# Side-chain edits in a minibinder against a Pseudomonadota FMN reductase

The starting design is a 67-residue minibinder that lies against an FMN reductase from Pseudomonadota with a short strand, two helices and a loop. All structures and effects described here come from computation, and none has experimental confirmation.

Target sequence: MSEKLKVTAVSGGAGKPSRTLAVVEEIIARLGQHIAIDLHLIELGAISPSLGAVSARAQLPDSIQNDIAAIEAADFLVVATPVYRASYTGLFKHLFDLVHHEALFDVPVLLAATGGSDRHALIIDHQLRPLFSFFQALTLPVGVYGTEADFTDYKVTSKALDERIDLAVARALPFLKPRQQ

Starting design: SFIITPPLMQRYMQEAREIVAAGEDEDGDDADADDTSPAGREARATRKRRRLVMKLMREHNEEVRAQ

Folding the sequences together gives this model.
């Protein structure tokens, strides 16, 4: 009997420390207060040389093929990207180019992003949501967008961002069900 | 992979409460520090505990991955 939700989380931050990763970690920690999680965390900054060097999935190291397999096997997907050039990063898109187009049917997806200013808050609905709608994923209606002003020393210090993360987790929970093994 | 459960998160939260109560948290002021209302103080305390929980979770994950 499966007792744990398989959660795959993708943080698109290029390095450490990372505001994008901080958002992902806050989401996961609050989710874990309510349900048991088997977490697979993918930090794109850590795999970027290998991921960026190839155009075909079969050419990837086994560890990155396992990362993609974890995306494809997730009960719940959390995706977060910094805003580069008004959009998700090129490497973030490249990762999902390698995910099988039928793998995410009906999978709940929590969408998150971090940017330099409030001007890019629509990245959630105008860039991320259409991408995961292509996969026919269940994109959750409440996403998370943080700006540099929401952080101090790469930690969430903003009341507004803190409360938004609570809302996103609360609104995600009713949709989360483990798959059968 | 890293296993996270409600009992584990409750343990991290208890440790965070103890750190804050002992005055051992090292966070600087949040942006809303000039809100001295009871609700404002509680909101900041909640965020401080959450940041400590995040640190404990990250440290545990790093320890597991190093094995």
């Amino acid at each position: 009997m499966s007792e744990k939700l398989k959660v795959t989380a993708v943080s698109g931050g290029a390095g450490k420390p990372s505001r994008t990763l901080a958002v992902v970690e806050e989401i996961i920690a609050r989710l874990g207060q309510h349900i048991a999680i088997d977490l697979h965390l993918i930090e794109l900054g850590a795999i970027s040389p290998s991921l960026g060097a190839v155009s075909a999935r079969a050419q990837l190291p086994d560890s990155i093929q396992n990362d993609i397999a974890a995306i494809e096997a997730a009960d719940f997907l959390v995706v977060a990207t910094p805003v580069y050039r008004a959009s998700y990063t090129g490497l973030f898109k490249h990762l999902f180019d390698l995910v099988h187009h039928e793998a995410l049917f009906d999978v709940p997806v929590l969408l998150a992003a971090t940017g330099g200013s409030d001007r890019h808050a629509l990245i959630i609905d105008h860039q991320l949501r259409p991408l995961f709608s292509f996969f026919q994923a269940l994109t959750l209606p409440v996403g998370v967008y943080g700006t540099e002003a929401d952080f101090t020393d790469y930690k969430v210090t903003s009341k507004a961002l803190d409360e938004r993360i609570d809302l996103a987790v609360a609104r995600a929970l009713p949709f989360l069900k483990p798959r059968q093994q | 992979s890293f296993i996270i459960t409600p009992p584990l998160m409750q343990r991290y939260m208890q440790e965070a409460r103890e750190i804050v109560a002992a005055g051992e948290d090292e966070d600087g002021d949040d942006a809303d520090a000039d809100d001295t209302s009871p609700a404002g103080r509680e909101a900041r305390a909640t965020r401080k505990r959450r940041r400590l929980v995040m640190k404990l979770m990250r440290e545990h994950n790093e320890e597991v991955r190093a094995q």

The binder's Phe2 and Ile4 form backbone hydrogen bonds with target Leu39 and Ile37, pairing strand with strand. Pro6 and Met9, in its first helix, rest around the end of the target helix that carries Gln33. Its second helix presents Met54, Met57 and Arg58 to target Glu25, Glu26 and Ala29, while Arg47, Arg50 and Arg51 reach the target between Lys155 and Asp166.

Each variant is built from, and compared with, the best design so far, called the template. Edits always refer to binder residues.

## 1. Ser1Lys, Ile3Ala and Met54Arg

Ser1 hydrogen-bonds to target Asp38, Ile3 lies against target Lys4 and Asp38, and Met54 rests on target Glu25 and Glu26. Next to the template, this variant is predicted to bind far worse. It has no reliable placement, so new contacts cannot be read. Lysine and arginine might seem suited to these acidic neighbours, but any benefit does not show in this combination.

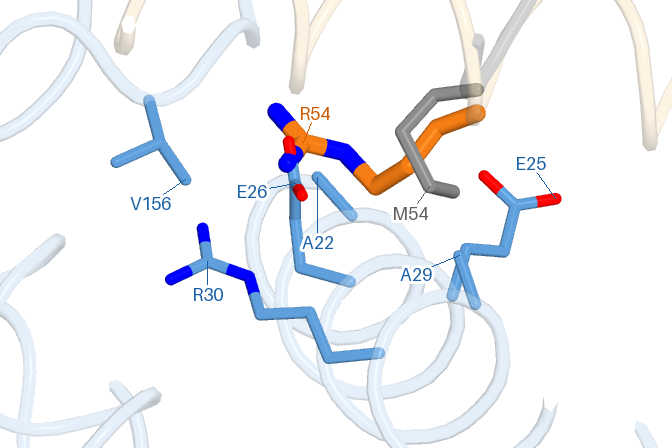
Met54Arg near target Glu25, Glu26 and Ala29, overlaid on the template's pose, with the old side chain gray, the new one orange and target residues blue. The close-ups each come from a single predicted structure, whose polar contacts are dashed; some don't hold up in repeat predictions, and the text doesn't count them.

## 2. Ser1Gln, Ile3Leu and Arg50Lys

Ser1 and Ile3 both contact target Asp38, and Arg50 forms salt bridges with target Asp162 and Asp166 despite lying near target Arg30. These changes are predicted to hurt binding severely, and the binder's position becomes uncertain. Lysine keeps the charge but lacks arginine's broad hydrogen-bonding head, which may matter between the aspartates, although the strand edits could also be responsible.

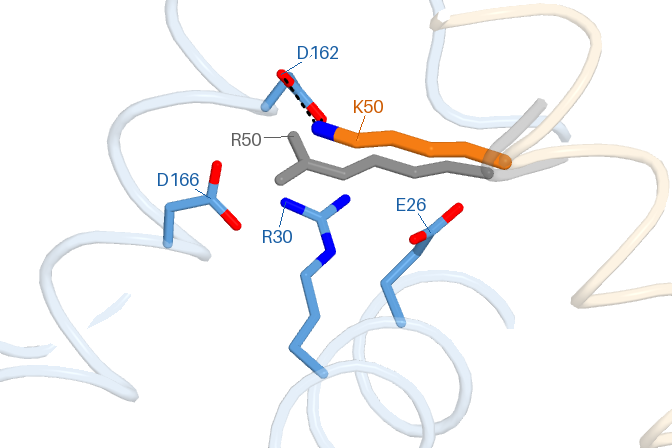
Arg50Lys with target Arg30, Asp162 and Asp166.

## 3. Asp32Thr and Arg58Glu

Binder Asp32 grazes target Lys159, and Arg58 forms a salt bridge with target Glu25. The variant is computed to engage the target much less strongly than the template does. Thr32 brushes target Thr157, while Glu58 finds a salt bridge with target Lys16 but sits close to Glu25. Turning that attraction into repulsion probably costs more than the new pairing returns.

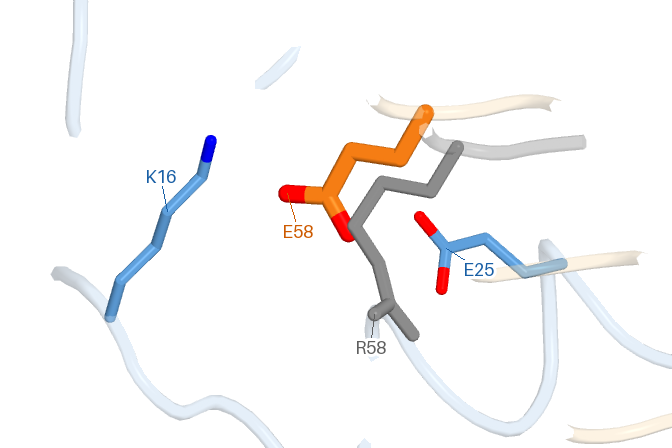
Arg58Glu with target Lys16 and Glu25.

## 4. Tyr12Leu, Asn61Gln and Val64Ala

Tyr12 lies in the first helix and Asn61 and Val64 in the second, none in steady contact with the target. With these edits, the complex is expected to form more readily, and the variant becomes the template.

The new residues make no lasting target contact either, and Phe2 and Ile4 lose their packing against target Leu39, so contacts do not explain the gain. Glutamine and alanine favor helices more than asparagine and valine do, which might steady the binder's fold.

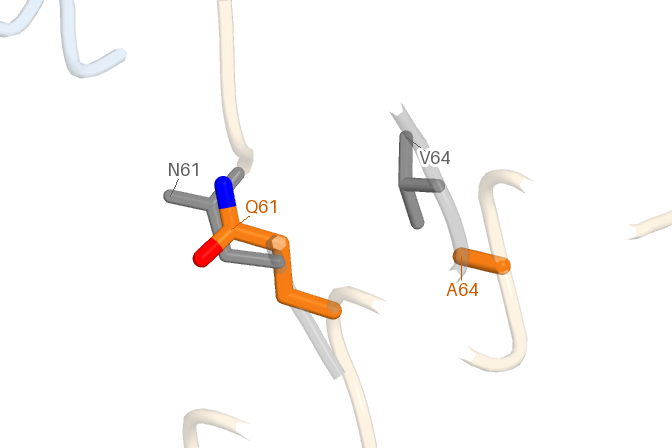
Asn61Gln and Val64Ala, with no target residue close enough to be drawn.

## 5. Phe2Trp and Arg47Tyr

Phe2 pairs through its backbone with target Leu39. In the new template, Arg47 hydrogen-bonds to the backbone of target Thr157 and lies along Ser158, Lys159 and Asp162. The predicted outcome is a strongly destabilized complex.

Trp2 keeps the pairing and adds packing with Leu39, but Tyr47 touches only Thr157. Binder Arg51 also loses its hydrogen bond to the backbone of target Val156. The damage therefore seems to centre on the target loop around Thr157.

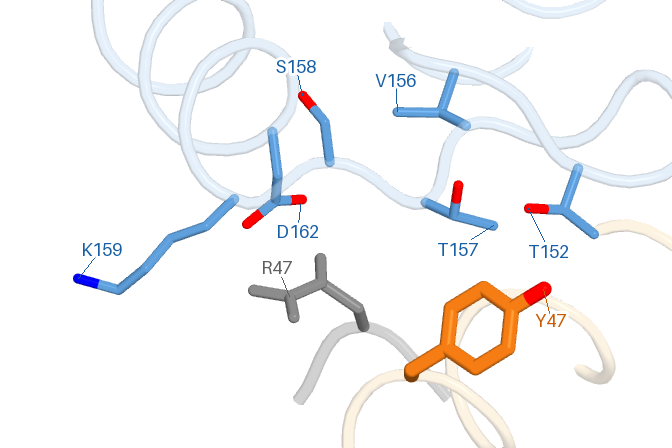
Arg47Tyr with target Thr157, Ser158, Lys159 and Asp162.

## 6. Ile3Met and Ala43Leu

Ile3 sits against target Lys4 and Asp38, and binder Ala43 only skims target Lys159. Compared with the template, the variant is modelled as a far weaker binder.

Met3 keeps both neighbours and adds target Ile37, Leu43 settles against Lys159, and Arg47 slips off target Ser158. These contacts hardly account for so large a loss. Isoleucine's branched side chain may support a strand better than flexible methionine does.

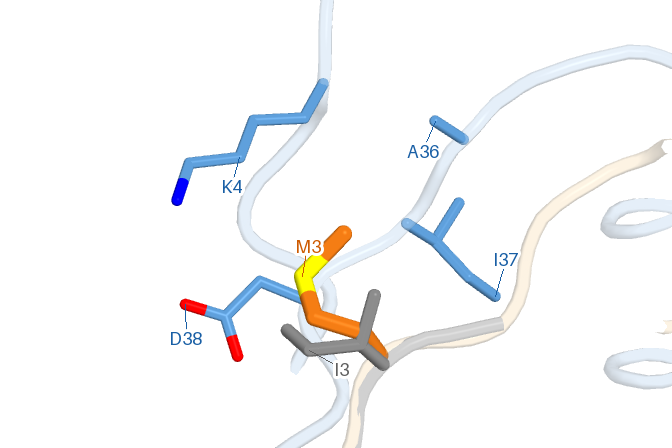
Ile3Met with target Lys4, Ile37 and Asp38.

## 7. Ile3Gln, Pro6Leu and Arg50Thr

Ile3 contacts target Lys4 and Asp38, Pro6 nestles against the target from Gln33 to Ala36, and Arg50 bridges target Asp162 and Asp166. The changes greatly impair predicted binding and leave no dependable arrangement of the chains. Threonine cannot form salt bridges, but all three edits fall in the interface and their costs cannot be separated.

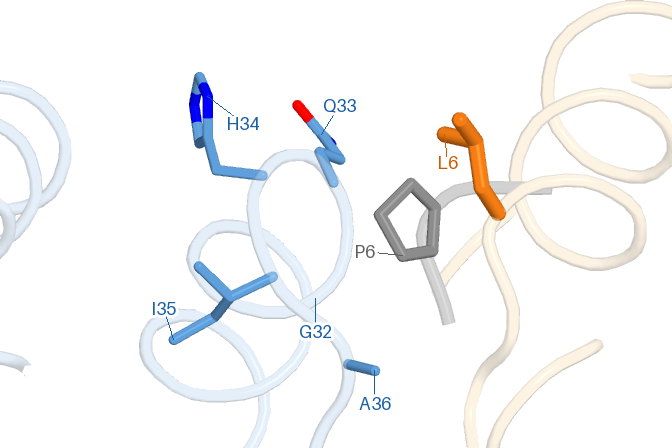
Pro6Leu beside target Gly32 to Ala36, overlaid on the template's pose.

## 8. Pro6His, Arg47Trp and Met54Asn

Pro6 meets target Gln33 to Ala36, Arg47 follows the target around Thr157, and Met54 covers target Glu25 and Glu26. This variant is expected to hold the target far less strongly than the template. Its placement is unresolved. Plausibly, tryptophan fits arginine's site poorly and short, polar asparagine cannot replace methionine's packing.

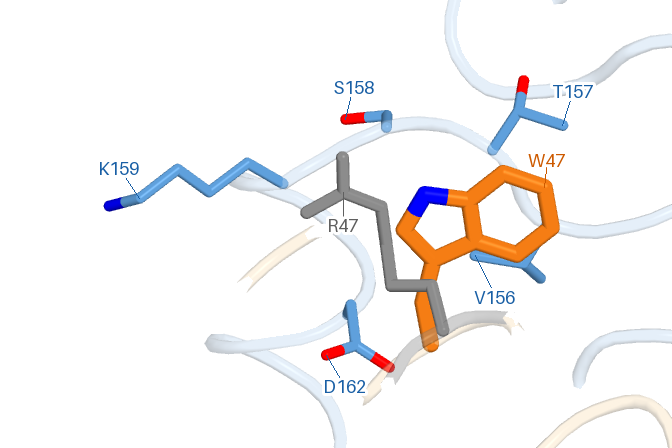
Arg47Trp near target Thr157, Lys159 and Asp162, overlaid on the template's pose.

## 9. Phe2Met, Met54Leu and Arg58Met

Phe2 pairs with target Leu39, Met54 lies over target Glu25 and Glu26, and Arg58 forms a salt bridge with Glu25. After these edits, the complex is predicted to form much less readily, with no trustworthy pose. As in variant 3, the positive charge facing Glu25 is gone, a possible common cause.

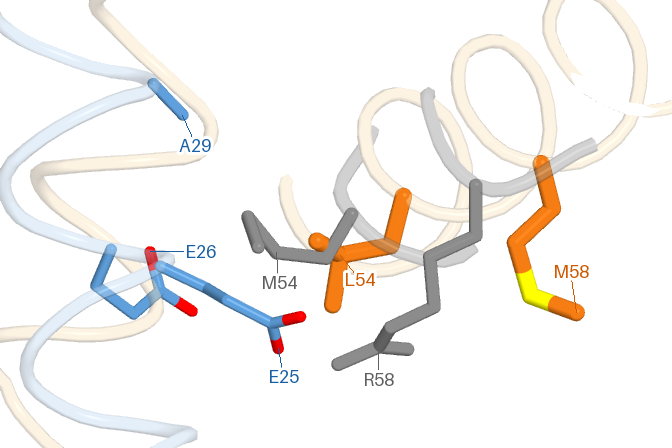
Met54Leu and Arg58Met near target Glu25, Glu26 and Ala29, overlaid on the template's pose.

## 10. Ser1Glu, Ile4Val and Asp30Ile

Ser1 hydrogen-bonds to target Asp38, Ile4 pairs with target Ile37, and binder Asp30 touches target Thr157. The computed result is a far less stable complex whose geometry remains in doubt. Glutamate would put a negative charge beside Asp38, though the other edits may contribute.

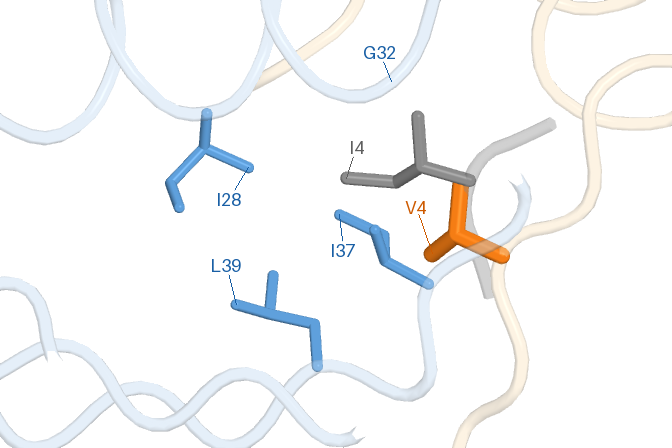
Ile4Val with target Ile28, Gly32, Ile37 and Leu39.

## 11. Ser1Pro and Asp27Tyr

Ser1 hydrogen-bonds to target Asp38, and Asp27, in the binder's loop, forms a salt bridge with target Lys155. Relative to the template, the variant is predicted to bind worse.

Pro1 makes only glancing contact with target Asp38 and Leu39, and Tyr27 leans on Lys155 without a complementary charge. Both edits trade a polar interaction for simple contact, and either could explain the decline.

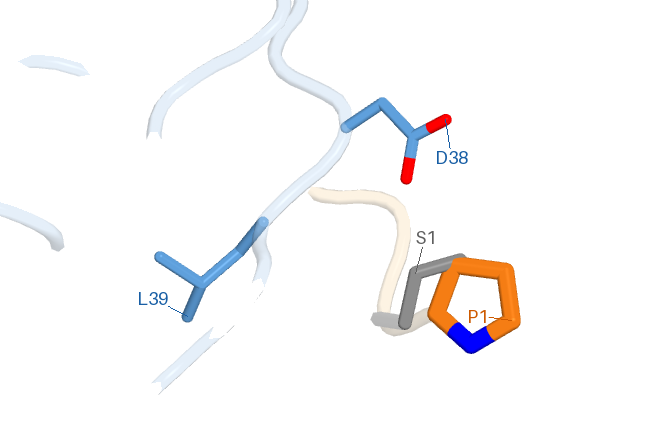
Ser1Pro with target Asp38 and Leu39.

## 12. Pro6Ala, Gln10Arg and Arg51Ser

Pro6 rests against target Gln33 to Ala36, while Gln10 has no lasting target partner. Arg51 lies along target Lys155 and Thr157 and hydrogen-bonds to the backbone of Val156. The changes sharply reduce modelled binding, and the binder cannot be placed with confidence. Serine is probably too short to reach that backbone, and alanine lacks the ring that may shape the start of the binder's first helix.

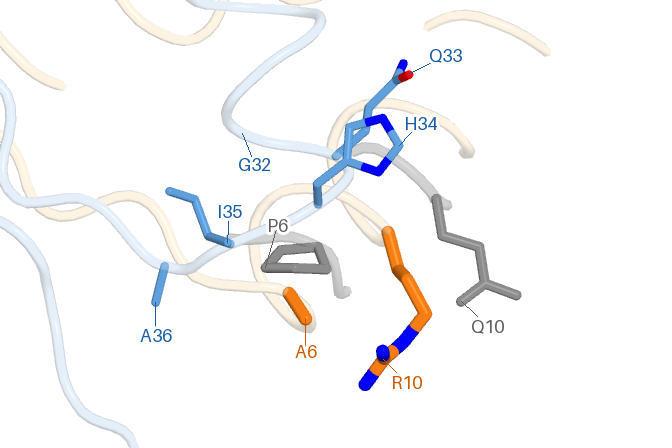
Pro6Ala and Gln10Arg with target Gly32 to Ala36.

## 13. Ile4Val and Pro6Asn

Ile4 pairs with target Ile37, and Pro6 fits against the target residues just before it. The variant is computed to engage the target far more weakly than the template, without a well-defined pose. Valine can make the same backbone bonds, so side-chain fit or the rigidity of proline is the likelier issue. Both positions also change in other losing variants, so neither can be singled out.

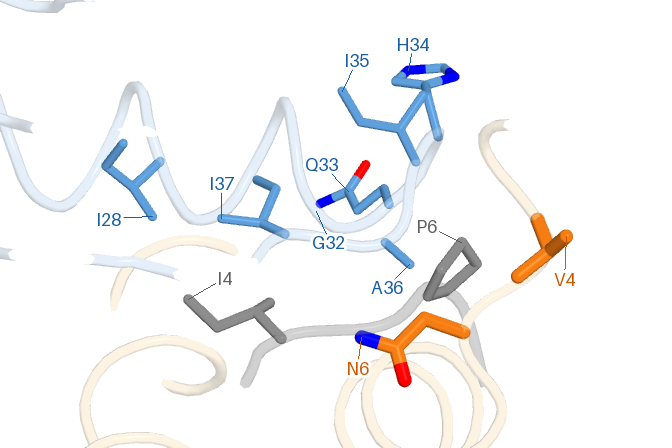
Ile4Val and Pro6Asn near target Gly32 to Ile37, overlaid on the template's pose.

## 14. Arg51Ser and Met54Arg

Arg51 hydrogen-bonds to the backbone of target Val156, and Met54 rests on target Glu25 and Glu26. With this pair of edits, the complex is expected to form far less readily.

Arg54 gains salt bridges with both glutamates and a hydrogen bond to the backbone of target Tyr154. Ser51 retains only contact with target Lys155. The lost Val156 bond may outweigh the gains, or Arg54 may itself be costly, since exposed salt bridges compete with water and variant 1 also carries it.

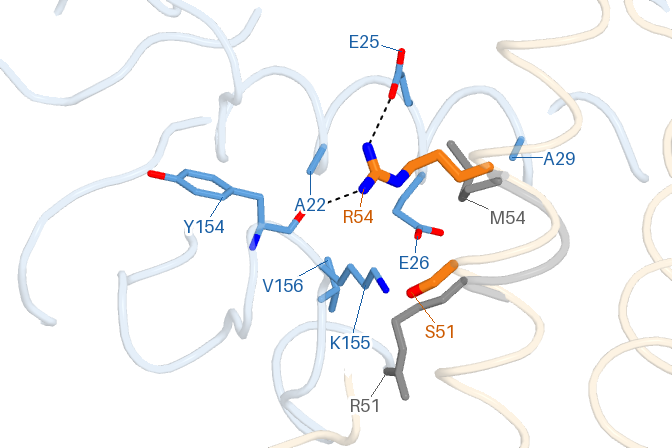
Arg51Ser and Met54Arg with target Glu25, Glu26, Tyr154, Lys155 and Val156.

## 15. Arg47Val and Arg50Gln

Arg47 hydrogen-bonds to the backbone of target Thr157, and Arg50 pairs with target Asp162 and Asp166. The edits are predicted to destabilize the complex greatly.

Val47 merely touches Thr157, and Gln50 offers a hydrogen bond to Asp162 in place of the salt bridges. Binder Arg51 again lets go of target Val156, as in variant 5. This suggests that the arginines support one another in this pose.

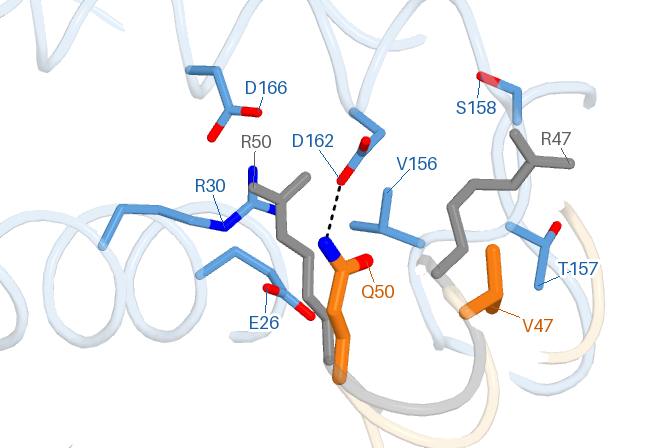
Arg47Val and Arg50Gln with target Thr157, Asp162 and Asp166.

## 16. Phe2Met, Ile4Leu and Met57Ala

Phe2 and Ile4 pair with target Leu39 and Ile37, and Met57 contacts target Ala29. Next to the template, predicted binding is far poorer, and no convincing pose emerges. Methionine and leucine favor strands less than the residues they replace, and alanine removes nonpolar bulk, so both the strand and the helix contacts may suffer.

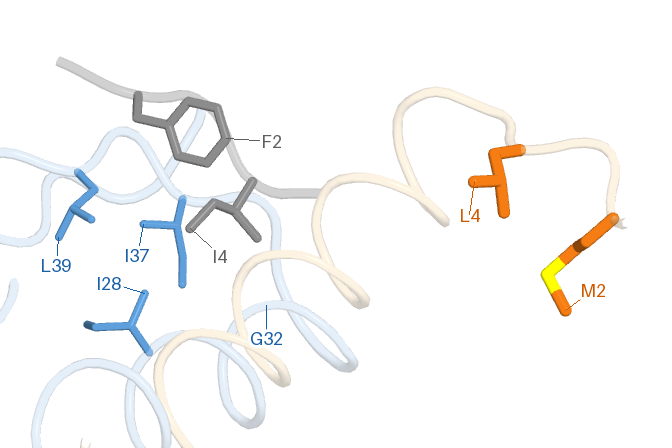
Phe2Met and Ile4Leu near target Ile37 and Leu39, overlaid on the template's pose.

## 17. Arg41Leu and Arg49Met

Binder Arg41 and Arg49 lie in the second helix, and neither contacts the target consistently. The changes are predicted to help binding, and this variant becomes the template.

Leu41 stays clear of the target, while Met49 comes to rest against target Gln33 and the pose shifts. Phe2 regains its packing with target Leu39, Ile4 meets target Gly32, and Arg50 meets target Ala29, while Pro6 leaves target Gln33 to Ile35. Removing positive charges from an arginine-rich helix may ease internal repulsion and allow a better fit, although neither edit is tested alone.

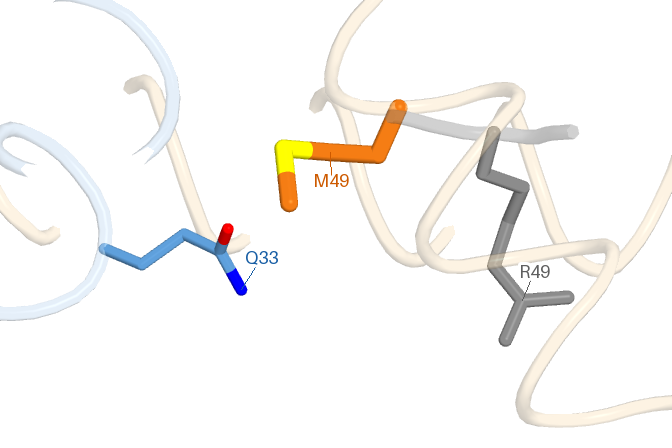
Arg49Met with target Gln33, the old binder overlaid on the new pose.

## The final design and what the target favors

Variant 17 is the best overall, carrying Tyr12Leu, Arg41Leu, Arg49Met, Asn61Gln and Val64Ala. It is predicted to bind far better than the starting design, through a confidently modelled interface.

Final design: SFIITPPLMQRLMQEAREIVAAGEDEDGDDADADDTSPAGLEARATRKMRRLVMKLMREHQEEARAQ

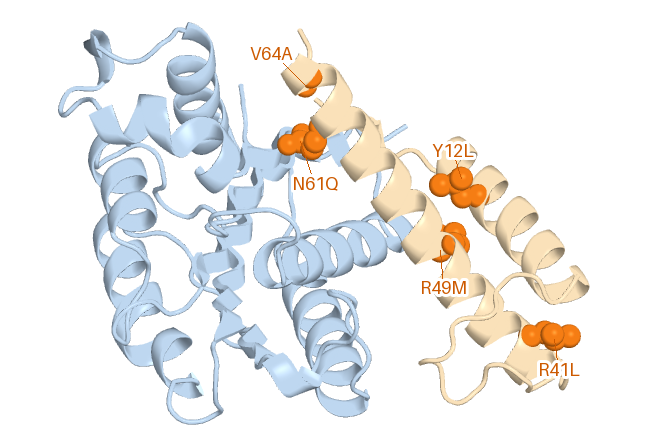
The final complex, with the target pale blue, the binder pale orange and side chains that differ from the start as orange spheres.

The predictions favor a binder strand paired with target Ile37 and Leu39, with strand-forming, nonpolar Phe2, Ile3 and Ile4, and a hydrogen-bonding Ser1 beside target Asp38. Along the target helix from Glu25 to Gln33, they favor nonpolar packing from binder Met9, Met49, Val53, Met54 and Met57.

Complementary polar groups complete the interface. Binder Arg58 pairs with target Glu25, Arg50 with target Asp166, and Asp27 with target Lys155. In the final pose, binder Gln61 hydrogen-bonds to target Glu43 and the backbone of target Leu41, and binder Arg65 forms a salt bridge with Glu43. Binder Pro6, Arg47 and Arg51 are not among the main final contacts, but every variant replacing them loses in the earlier pose, so they merit caution.

Because the edits come in groups, these preferences are inferences. The predictions argue against acidic residues facing target Glu25 or Asp38, against giving up existing salt bridges and backbone hydrogen bonds, and against assuming that added contacts mean improvement. They favor keeping the established interface and adjusting helix positions that do not yet touch the target.